A phenylalanine on a helix of a sterol-binding domain protein from Thermotogae marked the site for this series of nanobody designs. Around it lay more nonpolar side chains, a short strand and a loop. Every structure and outcome here came from computation, and no affinity was measured.

The target: MTVREAVCKIKSLRAERLSEISGTYMFFIAGGEPSKFAVEILDGRLEVYEEDKPSDCSISTDLETFEGIVGGAVNPFAAFMSGKLKISGDLTFAMKLNKLLGGE

The starting nanobody: QLQLVESGGGLVQAGGSLRLSCTASGSVYQMGWFRQGPGKEREFVASINVFNGDKYYVDSVKGRFTISRDNAKNTLYLQMNSLKSEDTAVYYCAAESESPEGNQGHWGKGTRVTVSS

In silico complex, binder last:
């Protein structure tokens, strides 16, 4: 799943899931297209921006790792522990990554 | 510094059970188990989110392993049932904690599980 496809999937998240993953997330994906995007989930609304935005949580990774996570082949905690995923900001938002990026 | 102390490894026959434990010395946000079999890379086994209780498993252990946590004791458990020879590995406790520089990962020293035929 490409970065563009993942962004489209995030934009289509069901409304009932939004409260569980409420917050603002900034992604940097080395080698991705787009190579950065922000997800803002507030008050039951979801917006995606392909530019830098202030965020609760910032996530940095490479394209291969990102595609593995969104495709379900790579567990985000495992990627973090191996140093392939860098997370900064409010840790409570980082814990929502499985739901934000995971399929089911 | 956060420390992770594992126990519960040992020798067990195929079809048997073991329970691993890991006690953390401080606050953690996510804990999990990884394993490294002979000649293999370390692989993810299971994890639990400390705040909401969400659990994740690698497919090969679903239905056989159960991750759980005793919040009062700050202790992570892995109940391993229906053990197979391919489960033979050193099992490592892993945890994610906060620091001023961001999230930090921590590893235990490992506990060996050997499953004999």
């Amino acid at each position: 799943m490409t970065v563009r496809e993942a962004v489209c999937k995030i934009k289509s998240l069901r409304a009932e899931r939004l409260s569980e993953i409420s917050g603002t997330y900034m992604f940097f994906i080395a080698g991705g297209e787009p190579s950065k995007f922000a997800v803002e989930i507030l008050d039951g609304r979801l917006e995606v921006y392909e530019e830098d935005k202030p965020s609760d949580c910032s996530i940095s990774t490479d394209l291969e790792t990102f595609e593995g996570i969104v495709g379900g082949a790579v567990n985000p905690f495992a990627a973090f522990m191996s140093g392939k995923l860098k997370i900064s900001g409010d840790l409570t938002f980082a814990m929502k990554l499985n739901k934000l990026l995971g399929g089911e | 510094q956060l420390q992770l102390v594992e126990s519960g490894g040992g020798l067990v026959q195929a079809g048997g059970s073991l329970r691993l434990s890991c006690t953390a010395s401080g606050s953690v946000y996510q804990m999990g188990w990884f394993r490294q079999g002979p000649g293999k890379e370390r692989e993810f086994v299971a994890s639990i989110n400390v705040f909401n209780g969400d659990k994740y498993y690698v497919d090969s252990v679903k239905g056989r392993f159960t991750i759980s946590r005793d919040n009062a004791k700050n202790t992570l458990y892995l109940q391993m049932n229906s053990l197979k020879s391919e489960d033979t590995a050193v099992y490592y406790c892993a945890a994610e904690s906060e620091s001023p520089e961001g999230n930090q990962g921590h590893w235990g020293k490992g506990t060996r599980v050997t499953v004999s035929s």

That phenylalanine, the target's Phe77, was surrounded by the binder's Gln30, Phe34, Ser47 and Ala94. Each design below altered the current lead, the best binder so far, beginning with this sequence.

With glycine 105 to arginine, the binder was predicted to associate about as readily as the current lead. Glycine had only grazed the target's Phe80 and Met81, whereas arginine rested against both and hydrogen-bonded to the backbone of Phe80 and Leu85. The extra contacts brought no clear benefit, so glycine stayed.

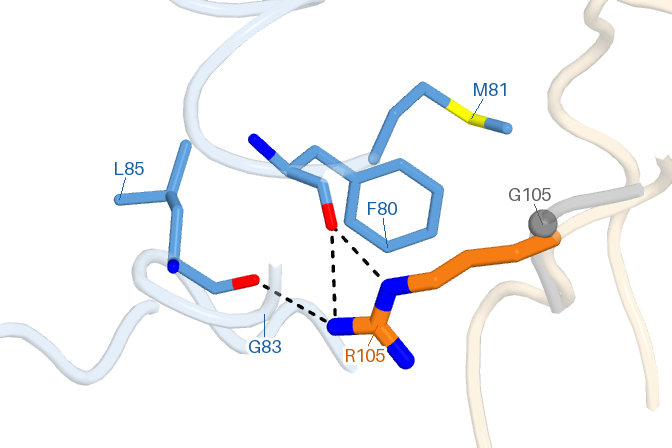
Glycine 105 (gray) to arginine (orange), with the target's Phe80, Met81 and Leu85 in blue. Dashes in these pictures mark polar contacts in a single prediction; the text counts only contacts that most of the models share.

The glycine 32 to tyrosine design was a far worse binder in the prediction and was dropped. Gly32 had lightly touched the target's Phe77, and with tyrosine there the binder could not be placed reliably. Glycine probably left room that the target's ring needed.

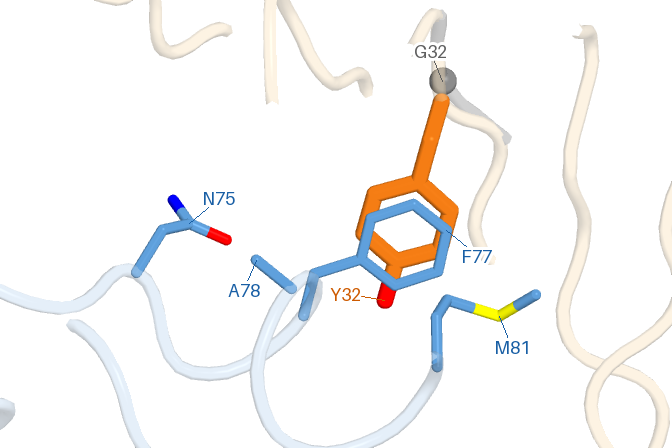
Glycine 32 to tyrosine, overlaid on the earlier pose near the target's Phe77 and Met81.

Next came alanine 94 to glutamine, which diminished predicted binding. Alanine had nestled against the target's Phe77 and Met81, while glutamine gave no dependable pose. A longer, polar side chain seemed ill suited to this greasy spot, and alanine remained.

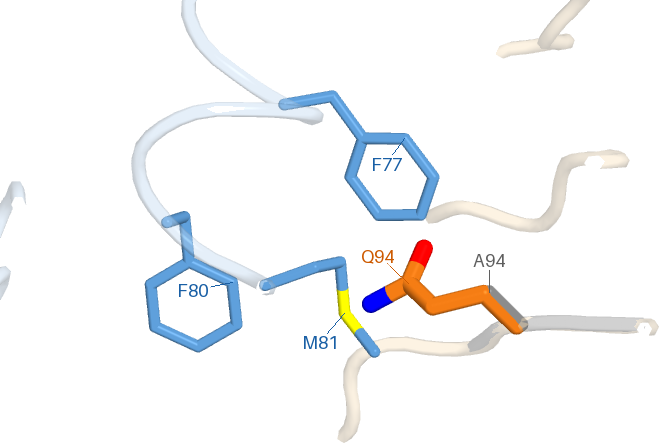
Alanine 94 to glutamine, overlaid on the earlier pose near the target's Phe77, Phe80 and Met81.

Modelling phenylalanine 51 to serine suggested better binding. The ring had made no consistent target contact, but serine hydrogen-bonded to the target's Thr92, apparently a better match for that small polar neighbor. This design became the current lead.

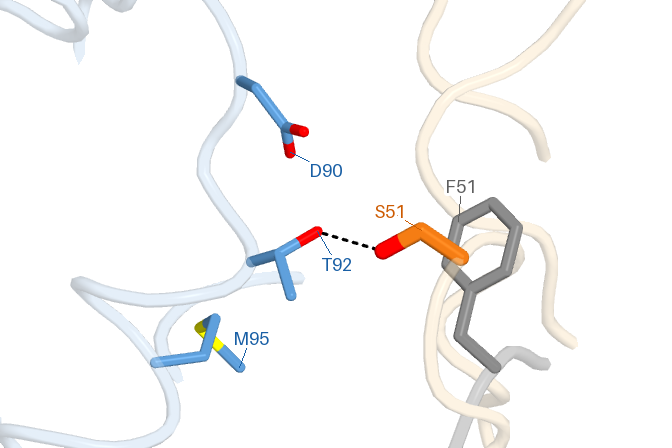
Phenylalanine 51 to serine, with the target's Asp90, Thr92 and Met95.

Relative to the current lead, lysine 55 to tryptophan seemed to leave predicted complex formation about the same. Neither side chain steadily engaged the target, which likely explained the indifference. Lysine was kept.

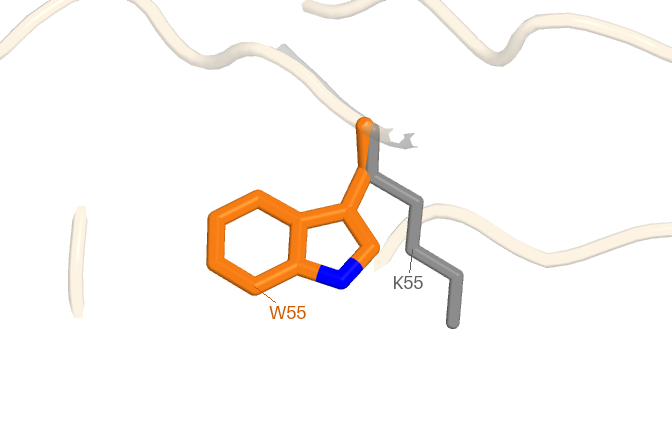
Lysine 55 to tryptophan, with no target residue close enough to draw.

A binder combining serine 47 to tyrosine with asparagine 103 to lysine was a far weaker predicted hit. Tyr47 kept serine's contact with the target's Phe77 and added Met95, while the binder's Gln30 reached Leu91. Asn103, however, had hydrogen-bonded to the target's backbone at Ile87 and Gly89, and lysine retained only a contact with Phe80. The lost bonds were a plausible cause, though this pair could not settle the blame. Neither substitution was kept.

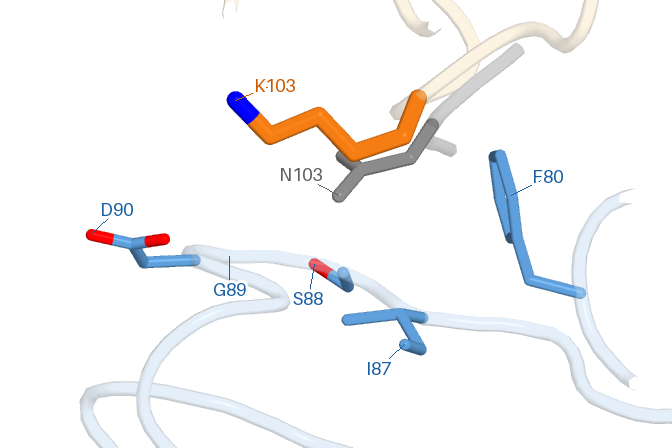
Asparagine 103 to lysine, with the target's Phe80, Ile87 and Gly89.

The glutamine 104 to tyrosine design was expected to associate far less readily and was set aside. Both side chains merely brushed the target's Phe80, but the pose shifted, and the binder's neighboring Asn103 lost its hold on Ile87 and Gly89. The damage therefore looked indirect.

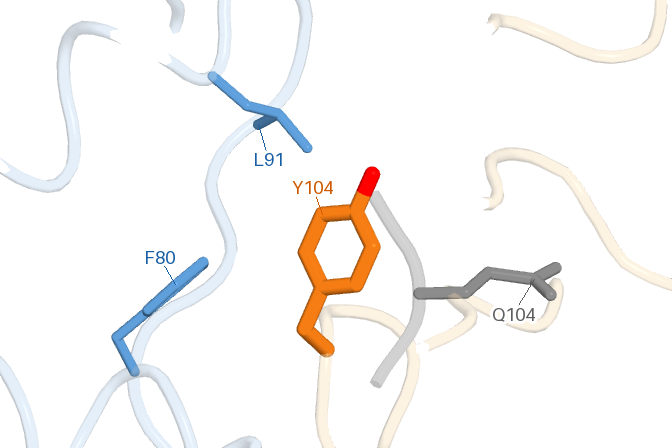
Glutamine 104 to tyrosine, with the target's Phe80 and Leu91.

Changing tyrosine 29 to leucine gave a better predicted binder, which became the current lead. Tyrosine had leaned on the target's Asp90, whereas leucine only skimmed Gly89. Removing a bulky ring from beside a charged residue may have helped, but the contacts offered no clear explanation.

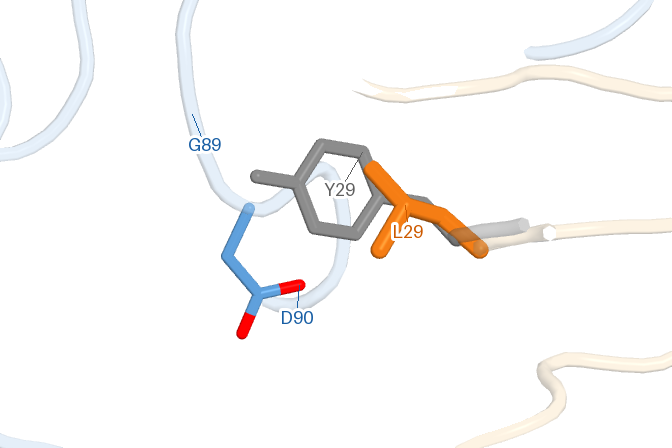
Tyrosine 29 to leucine, with the target's Gly89 and Asp90.

Aspartate 54 to histidine came paired with tyrosine 56 to valine, and together they diminished computed binding. Histidine still touched the target's Lys96 but lacked aspartate's salt bridge, while valine, like tyrosine, met the target's Met95. Elsewhere, the binder's Asn49 gained a hydrogen bond to Asp90 and its Phe44 lost contact with Ala78. The missing charge pair may have contributed, and both substitutions were discarded.

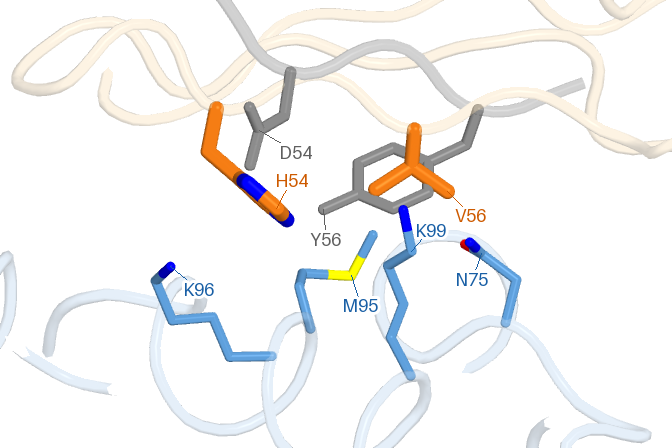
Aspartate 54 to histidine and tyrosine 56 to valine, with the target's Met95 and Lys96.

Modelling glycine 105 to phenylalanine suggested far poorer binding, so glycine stayed. Its light contact with the target's Phe80 and Met81 gave way to an uncertain pose. Since arginine had been tolerated here, size alone was an unlikely cause. Perhaps a flexible chain could adapt where a rigid ring could not.

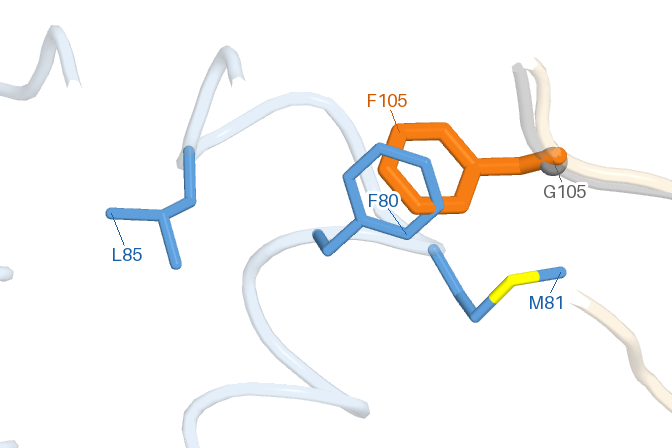
Glycine 105 to phenylalanine, overlaid on the earlier pose near the target's Phe80, Met81 and Leu85.

Relative to the current lead, leucine 29 to threonine plus glutamate 96 to methionine was predicted to favor complex formation. Threonine gave up leucine's faint contact with the target's Gly89. Glutamate had lain against the target's Phe80, while methionine spanned Phe77, Phe80 and Leu91. The binder's Gln30 and Glu98 also gained contacts with Leu91 and Gly89, respectively. Replacing a charge with a nonpolar chain plausibly suited this oily patch, although neither substitution was tested alone. Both were carried forward.

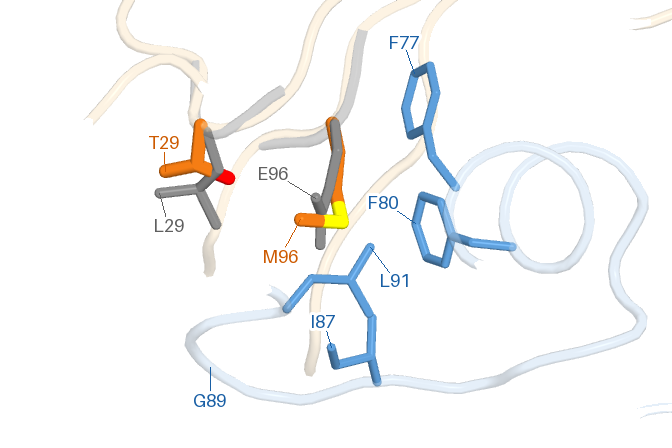
Leucine 29 to threonine and glutamate 96 to methionine, with the target's Phe77, Phe80, Gly89 and Leu91.

The binder with asparagine 103 to alanine was a weaker predicted hit and was not kept. Alanine preserved the backbone-to-backbone hydrogen bond with the target's Ile87 but lost the bond to Gly89 and the contact with Ser88. The binder's Met96 also slipped off Phe77. Asparagine's amide apparently supplied something a methyl group could not.

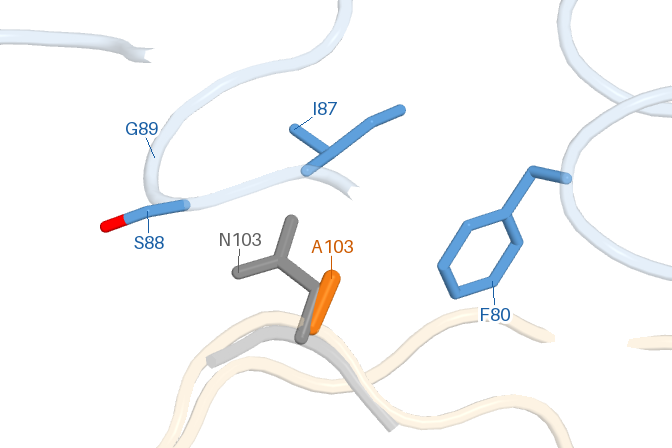
Asparagine 103 to alanine, with the target's Phe80, Ile87, Ser88 and Gly89.

Glycine 32 to tyrosine, now made in the current lead, was again predicted to associate far less readily. Glycine had still sat just within reach of the target's Phe77, and tyrosine again left no trustworthy pose. The intervening substitutions had seemingly made no room, so glycine remained.

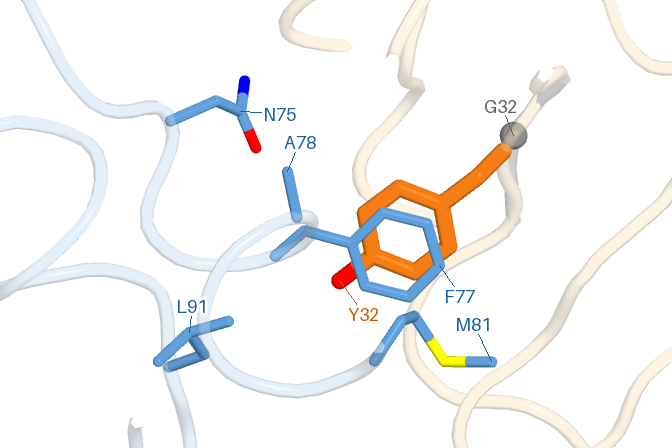
Glycine 32 to tyrosine, overlaid on the earlier pose near the target's Phe77, Met81 and Leu91.

The aspartate 54 to asparagine design was modelled as a worse binder and was dropped. The salt bridge to the target's Lys96 dwindled to glancing contacts with Lys96 and Glu20, and the binder's Met96 lost Phe77. Because asparagine resembles aspartate in shape, the result pointed to the negative charge, consistent with the histidine design.

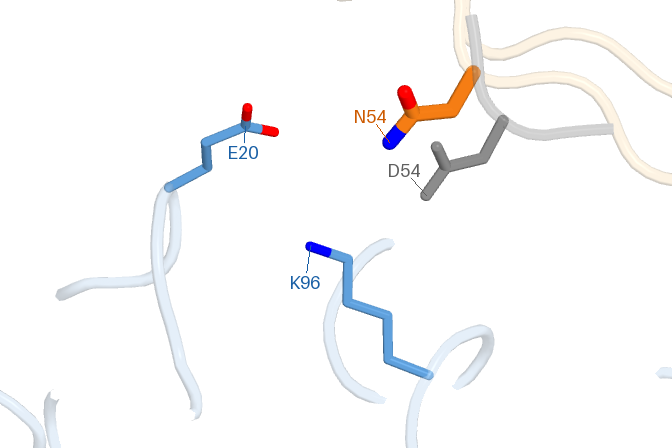
Aspartate 54 to asparagine, with the target's Glu20 and Lys96.

Serine 47 to proline together with asparagine 103 to aspartate greatly diminished predicted binding. Proline still met the target's Phe77, but aspartate lay against Phe80 and Leu91 without either of asparagine's hydrogen bonds. The binder's Glu98 came close to the target's like-charged Asp90, and its Gln30, Asn49 and Asp54 lost their respective interactions with Leu91, Thr92 and Lys96. Either substitution could have caused this disruption, and neither was retained.

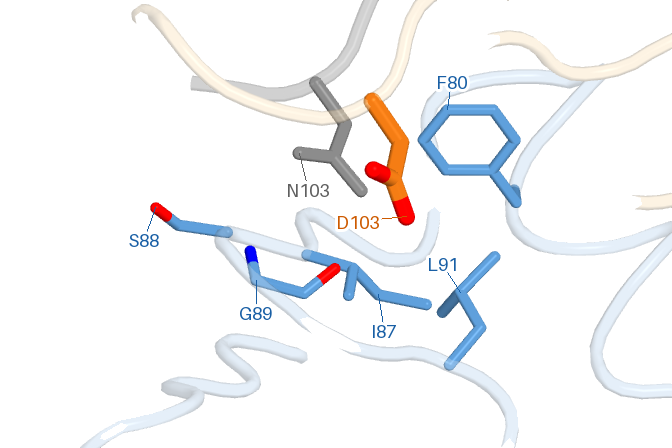
Asparagine 103 to aspartate, with the target's Phe80, Ile87, Gly89 and Leu91.

Modelling asparagine 103 to lysine on its own suggested far poorer binding. Lysine touched the target's Phe80 and Ile87 and even hydrogen-bonded to Gly89, but the backbone pairing with Ile87 and the Ser88 contact disappeared. The binder's Glu98 also left Gly89. Asparagine stayed, and its advantage probably lay in being the only residue tried here that made both hydrogen bonds.

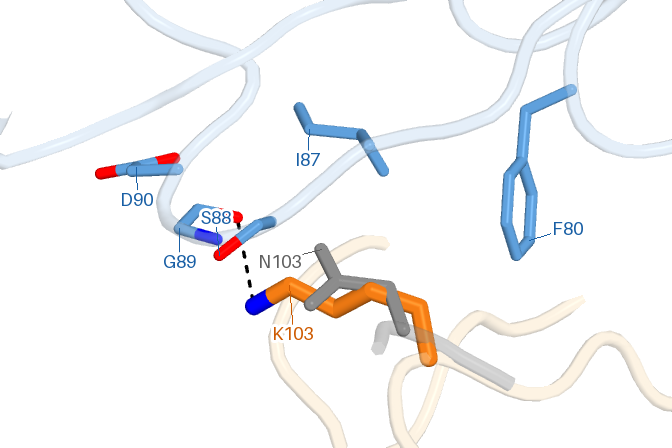
Asparagine 103 to lysine, with the target's Phe80, Ile87, Ser88 and Gly89.

The best design overall differed from the start by tyrosine 29 to threonine, phenylalanine 51 to serine and glutamate 96 to methionine. It was predicted to bind far better, with a confidently modelled interface.

Its sequence: QLQLVESGGGLVQAGGSLRLSCTASGSVTQMGWFRQGPGKEREFVASINVSNGDKYYVDSVKGRFTISRDNAKNTLYLQMNSLKSEDTAVYYCAAMSESPEGNQGHWGKGTRVTVSS

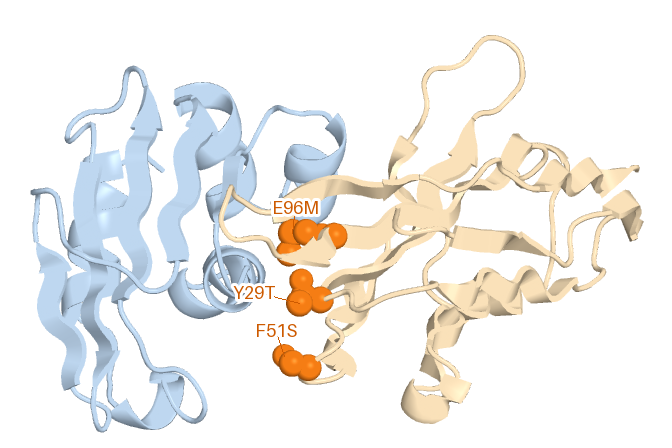
The final complex, with the target pale blue, the binder pale orange and the side chains that differ from the start as orange spheres.

The predictions favored a largely nonpolar cradle for the target's Phe77, Ala78, Phe80, Met81 and Leu91, built from the binder's Phe34, Phe44, Ala94, Met96 and Trp107 with help from Gln30 and Ser47. Within it, positions 32 and 94 did best small, and position 96 appeared to suit a flexible hydrophobic chain.

Around that core, they favored precise polar partners: Asn103 for the target's backbone at Ile87 and Gly89, and a negative charge at position 54 for Lys96, with Tyr56 covering nearby Met95. Smaller residues outperformed aromatic ones at 29 and 51, although in the final model it was Asn49, rather than Ser51, that bonded to the target's Thr92. The predictions argued against aromatic rings at 32, 104 or 105, a long polar chain at 94, neutralizing Asp54, and anything that loosened Asn103's grip on the target's backbone.